Q: The target is an ArsR/SmtB family transcription factor from Phenylobacterium, possibly just one domain of it.

Target sequence: MDTFDALADPTRRQIIAMLARGERSAGEIAGRFPIAGPSVSRHLKVLRESGLVSYRQQATSRLYRLEPERLGEAREWMDAQLDAVKARFDRLGAHLDRIKDQEEGDG

Starting minibinder sequence: SLKLIKEKMDILEEYIKDIKNPKLRKKAISILEGLKEAFDDDDDDDEDVKDILPVLDFSDFFNILEKMVKEKDFEAARKIRIDLKEIIEEL

Backbone model:
Amino acid sequence: MDTFDALADPTRRQIIAMLARGERSAGEIAGRFPIAGPSVSRHLKVLRESGLVSYRQQATSRLYRLEPERLGEAREWMDAQLDAVKARFDRLGAHLDRIKDQEEGDG
Amino acid sequence: SLKLIKEKMDILEEYIKDIKNPKLRKKAISILEGLKEAFDDDDDDDEDVKDILPVLDFSDFFNILEKMVKEKDFEAARKIRIDLKEIIEEL
């Protein structure tokens, strides 16, 4: 599972942010989101298969946690993407400026 | 600075209300809530998470802006783009 694909879903990004603050059970994760529990389980499966999240068994519960080494690899990928994001926003701005000039000329 | 980013997010929230397409407006609201959570933290979170998650949220916002431009929602798209770019530059 590609790290980018695993993080493409905003809900999965919110789960990652929650786990950055500490280990959580699936129930604790489900209680923090207005989505159905089976959906949370599916999201956790995707995150686990990507290596971003693991769990340990505690009695009858699974405690989920971030995997720091895999997360560091994801950060390196994101550093490379930040400049591309900035460039995309600049090109859109230039496009919007051209449209505004045309609209005012058509006025 | 974190204070400036939070101020820009408050402004962004107001601009999002002007998105004409209600489906895109709802999606933008959801992304903004995630961005606010990434920057509104009462402890020192993992710095990798703080660096990673906003970049993807900005990319999702860009996709919304592209759809707004295709739907000719130009003024809302212009305001939102400017505010988002200012937030990105503070990273």
């Amino acid at each position: 599972m590609d790290t980018f694909d695993a993080l493409a879903d905003p809900t999965r990004r919110q789960i990652i942010a929650m786990l950055a603050r500490g280990e959580r059970s699936a129930g604790e994760i489900a209680g923090r989101f207005p989505i159905a529990g089976p959906s949370v389980s599916r999201h956790l499966k995707v995150l686990r298969e990507s290596g971003l999240v693991s769990y340990r068994q505690q009695a009858t519960s699974r405690l989920y946690r971030l995997e720091p080494e895999r997360l560091g690899e994801a950060r390196e990928w994101m550093d490379a993407q930040l400049d591309a994001v900035k460039a995309r926003f600049d090109r859109l701005g230039a496009h919007l400026d051209r449209i505004k000039d045309q609209e005012e000329g058509d006025g | 600075s974190l204070k400036l980013i939070k101020e820009k997010m408050d402004i962004l929230e107001e601009y999002i209300k002007d998105i004409k397409n209600p489906k895109l407006r709802k999606k933008a609201i959801s992304i903004l809530e995630g961005l606010k959570e990434a920057f509104d933290d009462d402890d020192d979170d993992d710095e990798d998470v703080k660096d990673i998650l906003p970049v993807l949220d900005f990319s999702d916002f860009f996709n919304i802006l592209e759809k707004m431009v295709k739907e000719k929602d130009f003024e809302a798209a212009r305001k939102i783009r400017i505010d988002l770019k200012e937030i990105i530059e503070e990273l």

A: Nothing here is measured: all structures and effects on binding are model predictions.

Q: Is the binder's N63W variant predicted to hold onto the target as well as the starting design?

A: Yes, about as well. Asn63, in the binder's third helix, hydrogen-bonds to the target's Arg88, whereas tryptophan finds no steady partner. The binder's Asp45 also loses its salt bridge to the target's Arg21. Neither link seems essential, and the starting design stays.

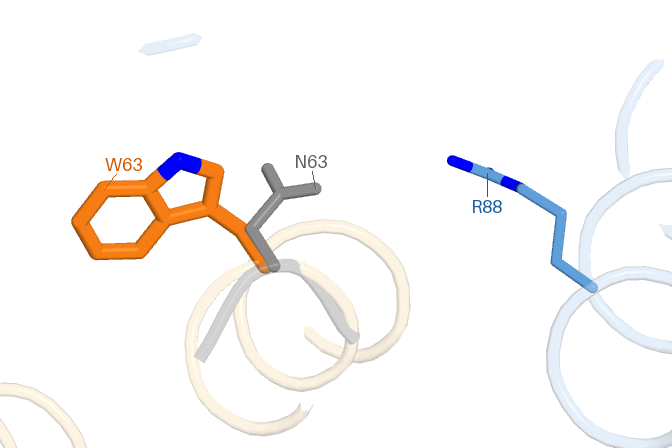
N63W beside the target's Arg88, with the old side chain gray, the new one orange and target residues blue. The close-ups each come from a single predicted structure, whose polar contacts are dashed; the text follows the consensus of the predictions, so the two can differ.

Q: What is the expected binding outcome of D46V?

A: Probably unchanged binding. Asp46, in a binder loop, has no steady target contact. Valine rests against Leu66 on a target strand, but this brings no clear benefit and is not kept.

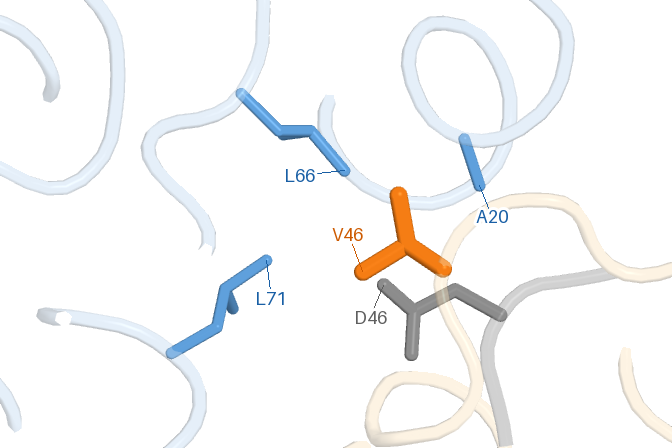
D46V with the target's Ala20, Leu66 and Leu71.

Q: True or false: N63A changes predicted binding very little.

A: True. Alanine gives up the hydrogen bond to the target's Arg88, as does the binder's Ser59, and the loop's salt bridge to the target's Arg21 goes too. With both large and small replacements tolerated, Asn63 appears to contribute little.

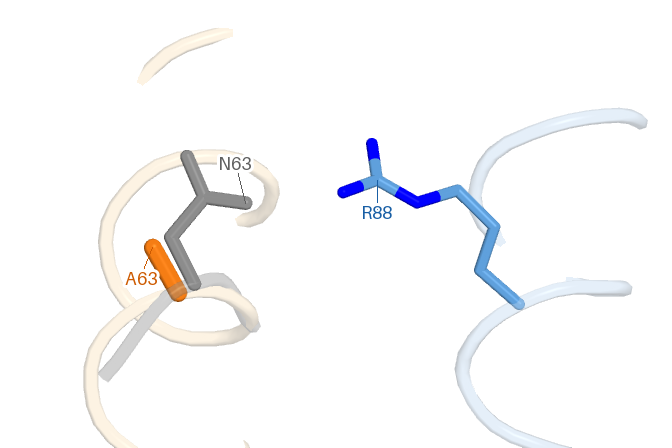
N63A with the target's Arg88.

Q: Is predicted binding preserved in the F74L variant?

A: Yes, essentially. Phe74, in the binder's fourth helix, lies against the target's Leu96 and Ile99, while the smaller leucine only grazes them and Glu103. Close packing here seems dispensable, but the swap offers no advantage.

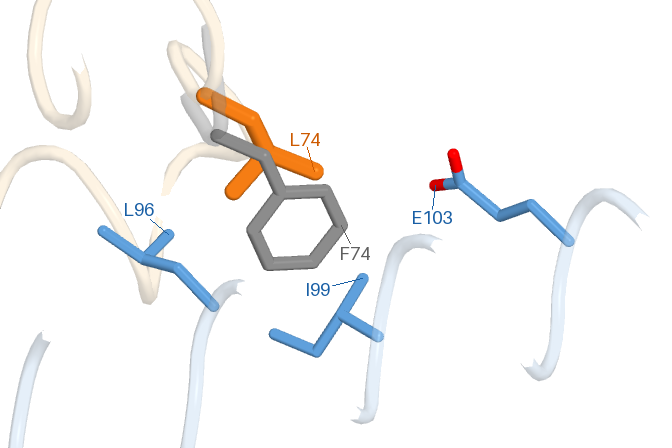
F74L with the target's Leu96, Ile99 and Glu103.

Q: Is the D51F variant expected to hold on as well as the starting design?

A: Yes, and even better. Asp51, in the binder's third helix, touches only the target's Arg75. Phenylalanine keeps that contact and reaches Met78, Asp79 and Leu82. The ring probably helps by covering nonpolar surface that a short, charged side chain cannot. This becomes the best design so far.

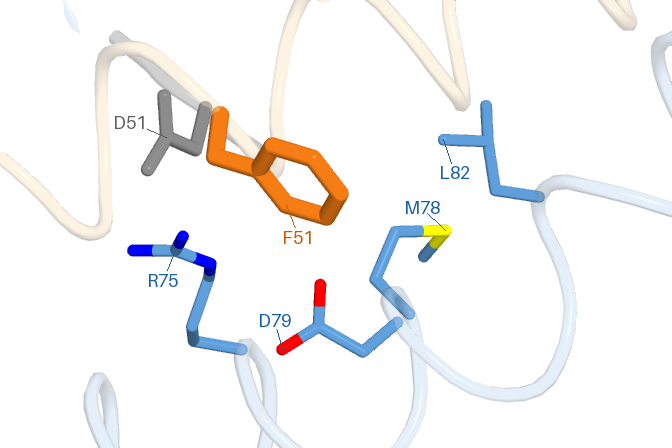
D51F with the target's Arg75, Met78, Asp79 and Leu82.

Q: What is the expected binding outcome of adding A77D?

A: Probably greatly diminished binding. Ala77, in the binder's fourth helix, sits against the target's Leu96. With aspartate, the complex cannot be placed reliably, so its contacts are unknown. Forcing a charge against a hydrophobic side chain is a plausible cause. Alanine stays.

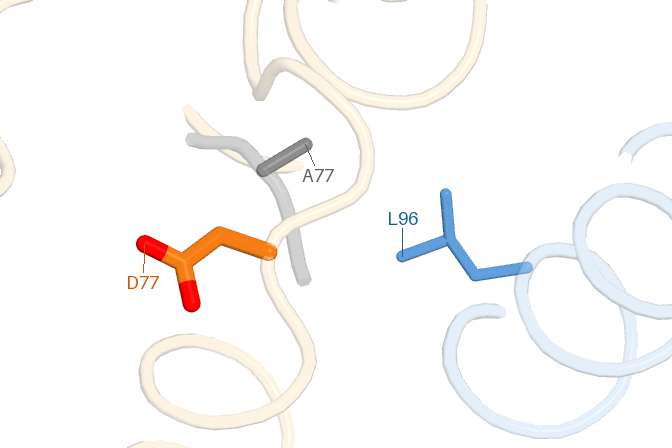
A77D laid onto the earlier design's pose, with the target's Leu96.

Q: True or false: compared with the best design so far, K85R changes predicted binding very little.

A: True. In the binder's fourth helix, either side chain lies along the target's Lys86 and forms a salt bridge with Asp90. Both are long and positive, which likely makes them interchangeable. Lysine stays.

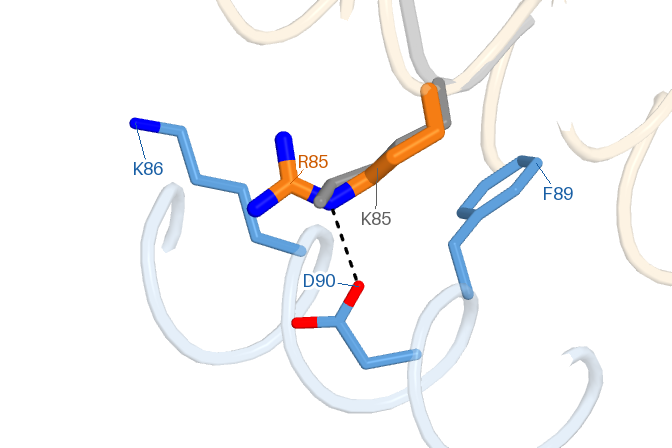
K85R with the target's Lys86, Phe89 and Asp90.

Q: Is predicted binding preserved in the I88L variant?

A: Yes, essentially. Ile88, in the same binder helix, touches the target's Leu82, Val85 and Lys86. Leucine trades Leu82 for Phe89, apparently an even exchange of hydrophobic contact, and is not adopted.

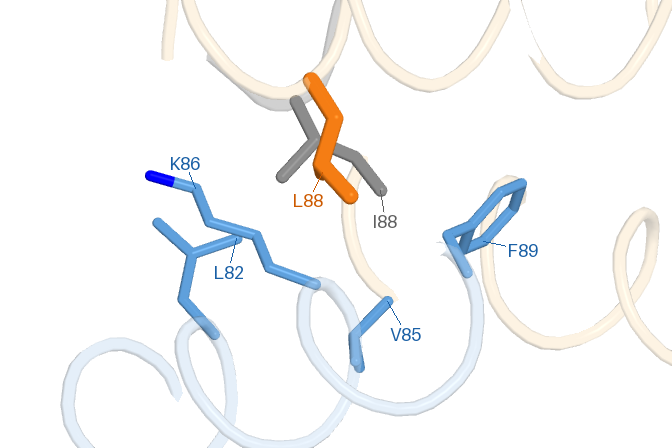
I88L with the target's Leu82, Val85, Lys86 and Phe89.

Q: Is the R81Y variant predicted to hold on as well as the best design so far?

A: No, it holds on less well. Arg81, in the binder's fourth helix, hydrogen-bonds to the backbone of the target's Phe89 and lies against Phe89, Leu92 and Gly93. Tyrosine touches Phe89, Gly93 and Leu96 but loses the hydrogen bond, and the binder's Phe58 and Ala77 lose their packing too. Arginine's flexible stem and polar tip seem to fit better, so it stays.

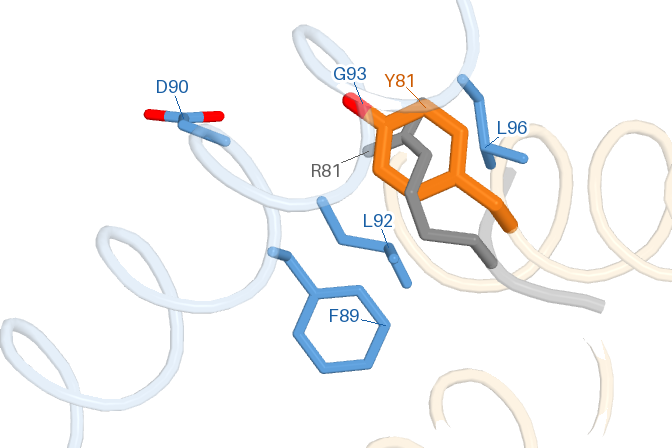
R81Y with the target's Phe89, Leu92, Gly93 and Leu96.

Q: What is the expected binding outcome of F62M?

A: Probably unchanged binding. Phe62, in the binder's third helix, nestles against the target's Arg88, Phe89 and Leu92, and methionine does the same, suggesting that a ring is optional. The binder's Glu66 gains a salt bridge to the target's Arg88 without clear benefit. Phenylalanine stays.

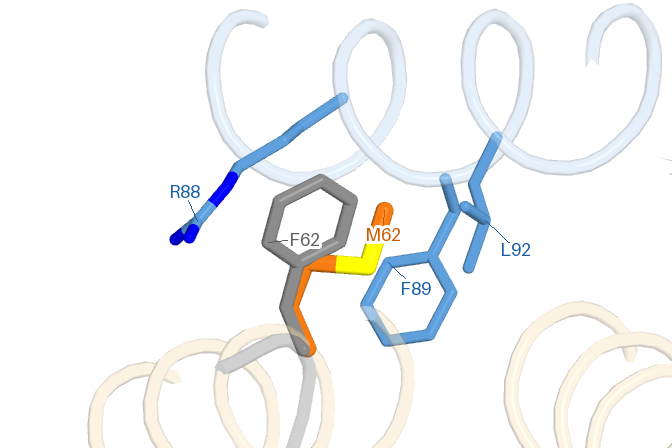
F62M with the target's Arg88, Phe89 and Leu92.

Q: True or false: D48S changes predicted binding very little.

A: False; it deteriorates. Asp48, early in the binder's third helix, touches the target's Leu71 and forms a salt bridge with Arg75. Neutral serine merely brushes Arg75, and the binder's Phe51 loses contact with the target's Met78, Asp79 and Leu82. The charge pair may hold this end of the helix in place, so aspartate stays.

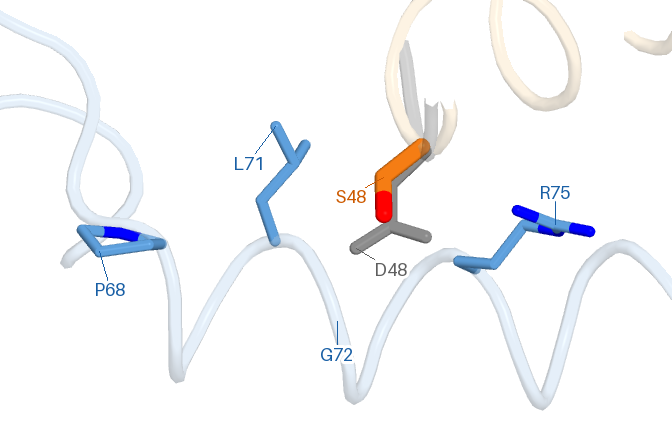
D48S with the target's Leu71, Gly72 and Arg75.

Q: Is predicted binding preserved in the V55F variant?

A: Preserved and greatly improved. Val55, a helical turn from the binder's Phe51, touches the target's Met78 and Leu82. Phenylalanine keeps both and extends to Gln81 and Val85, probably filling space that valine leaves open. The binder's Asp48 also gains a hydrogen bond to the backbone of the target's Gly72, although Ser59 loses its bond to the target's Arg88. D51F+V55F is now the best design so far.

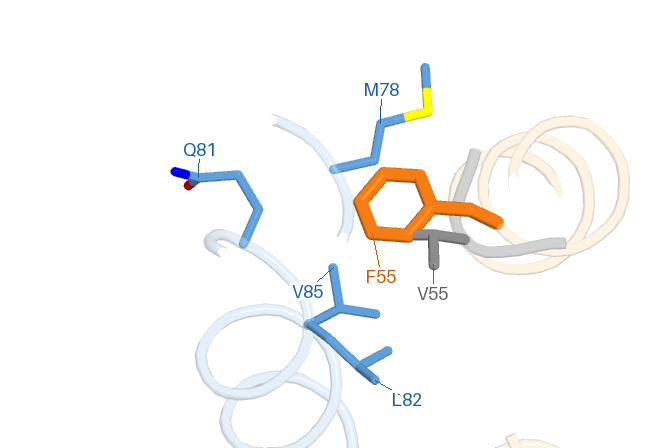
V55F with the target's Met78, Gln81, Leu82 and Val85.

Q: Is the F74M variant expected to hold on as well as that design?

A: Yes, just as well. Methionine keeps the contact that the binder's Phe74 makes with the target's Ile99, but loses Leu96. As with leucine, this position seems forgiving. Phenylalanine stays.

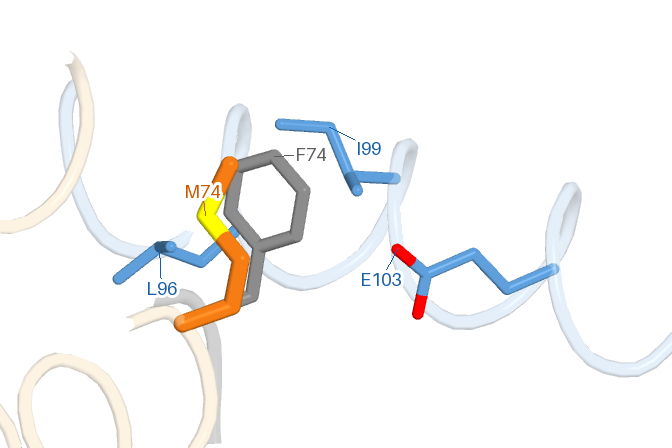
F74M with the target's Leu96, Ile99 and Glu103.

Q: What is the expected binding outcome of D60E?

A: Probably greatly diminished binding. Asp60, in the binder's third helix, forms a salt bridge with the target's Arg13, and so does the slightly longer glutamate. The contacts do not explain the drop, and aspartate stays.

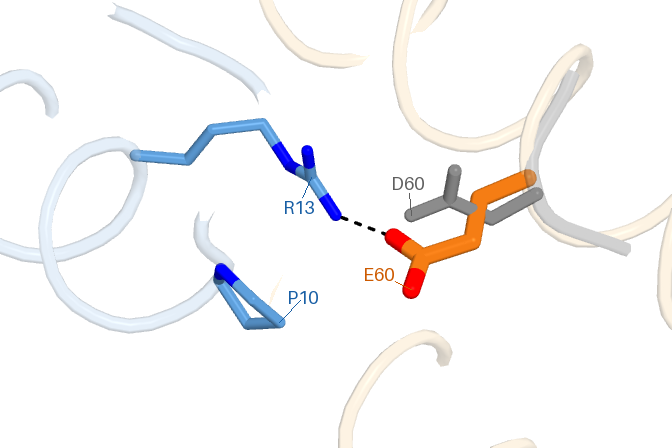
D60E with the target's Pro10 and Arg13.

Q: True or false: D43E changes predicted binding very little.

A: True. Neither acid makes steady target contact from this binder loop position. The binder's neighboring Asp42 picks up a salt bridge to the target's Arg21, with no evident payoff, and the swap is dropped.

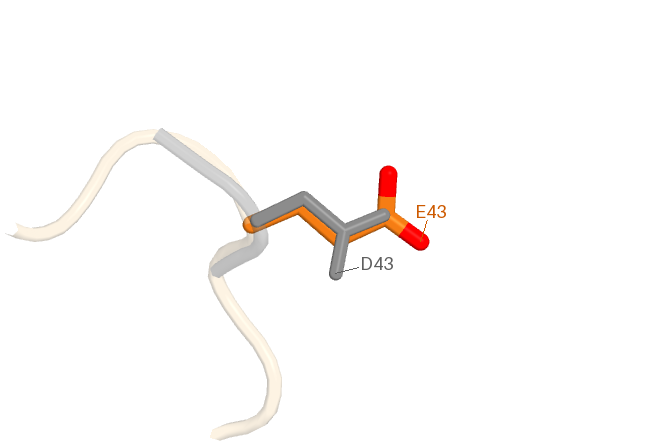
D43E, with no target residue close enough to be drawn.

Q: Is predicted binding preserved in the F58I variant?

A: Preserved and improved. Phe58, in the binder's third helix, now only skims the target's Phe89, while isoleucine settles against it. The binder's Lys85 also reaches that ring, and its Glu66 pairs with the target's Arg88, though its Ile88 leaves the target's Lys86. The compact, branched side chain may let the surfaces fit more closely. F58I joins the best design so far.

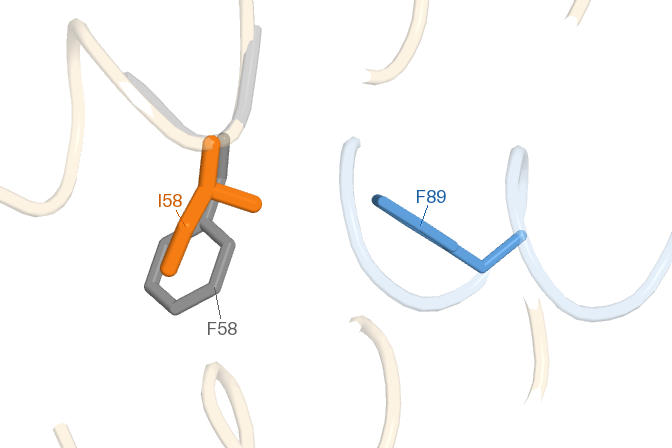
F58I with the target's Phe89.

Q: Is the F62H variant predicted to hold on as well as that design?

A: Yes, about as well. Like the binder's Phe62, histidine lies against the target's Arg88, Phe89 and Leu92, and it adds hydrogen bonds to the side chain and backbone of Arg88. These may only offset the cost of taking a polar ring out of water. Phenylalanine stays.

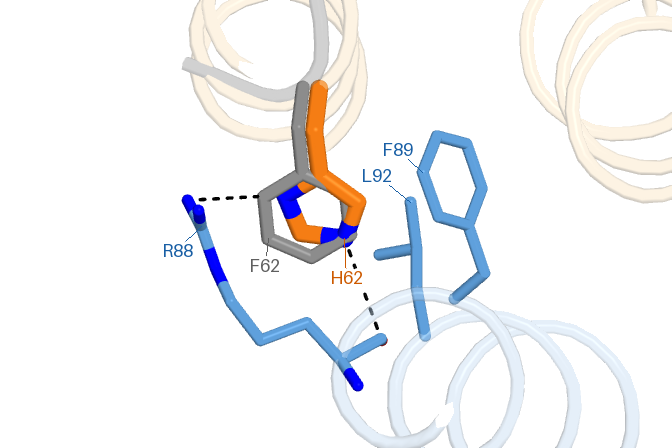
F62H with the target's Arg88, Phe89 and Leu92.

Q: What is the expected binding outcome of L53N?

A: Probably diminished binding. Leu53, in the binder's third helix, rests on the target's Arg13 and Ala17. Asparagine still touches Arg13 and hydrogen-bonds to its backbone, but loses Ala17. That bond apparently cannot replace leucine's hydrophobic cover, so leucine stays.

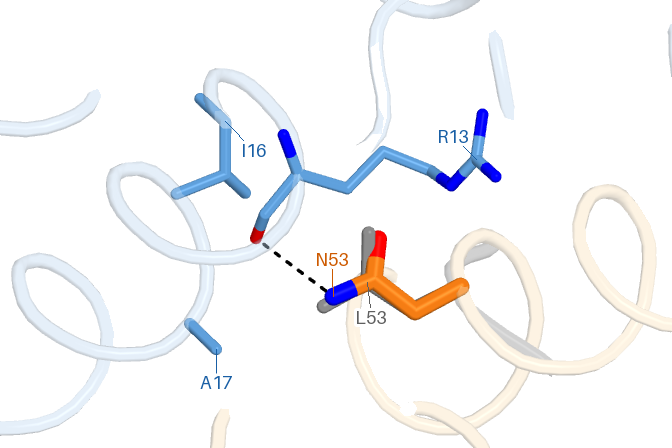
L53N with the target's Arg13, Ile16 and Ala17.

Q: Which design comes out best overall?

A: D51F+V55F+F58I, which has a confidently modelled interface and is predicted to bind far better than the starting design.

Final sequence: SLKLIKEKMDILEEYIKDIKNPKLRKKAISILEGLKEAFDDDDDDDEDVKFILPFLDISDFFNILEKMVKEKDFEAARKIRIDLKEIIEEL

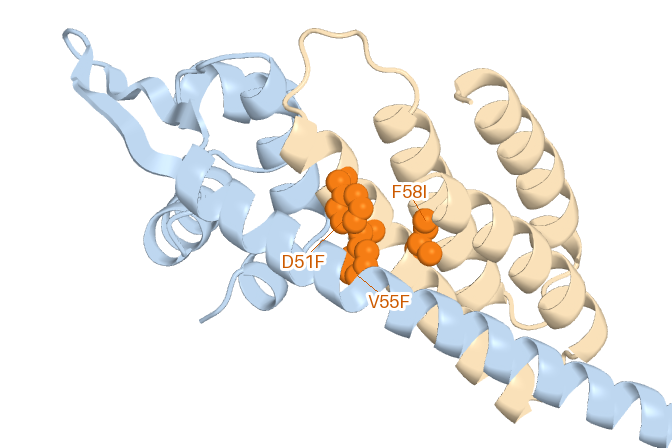
The whole final complex, with the target pale blue, the binder pale orange and side chains that differ from the start as orange spheres.

Q: What does this target want from a binder?

A: The predictions favor hydrophobic side chains along the binder's third helix, each sized to its site. Phenylalanines at 51 and 55 cover the target's Met78 and Leu82, with 55 giving the largest gain. The smaller isoleucine at 58 suits the target's Phe89, and leucine at 53 suits its Arg13 and Ala17. The binder's Val49, Ile52 and Leu56 extend this surface, though no swap tests them.

The predictions also favor the binder's Asp48 opposite the target's Arg75, Asp60 opposite the target's Arg13, and Arg81 reaching the backbone of the target's Phe89. Binder positions 62, 74 and 88 accept other side chains of broadly similar bulk, 85 takes lysine or arginine, and 43, 46 and 63 seem to matter little.

They argue against aspartate at binder position 77, glutamate at 60, serine at 48, asparagine at 53 and tyrosine at 81. Neither an added hydrogen bond nor a conserved charge guarantees good predicted binding; the gains here come with better nonpolar packing.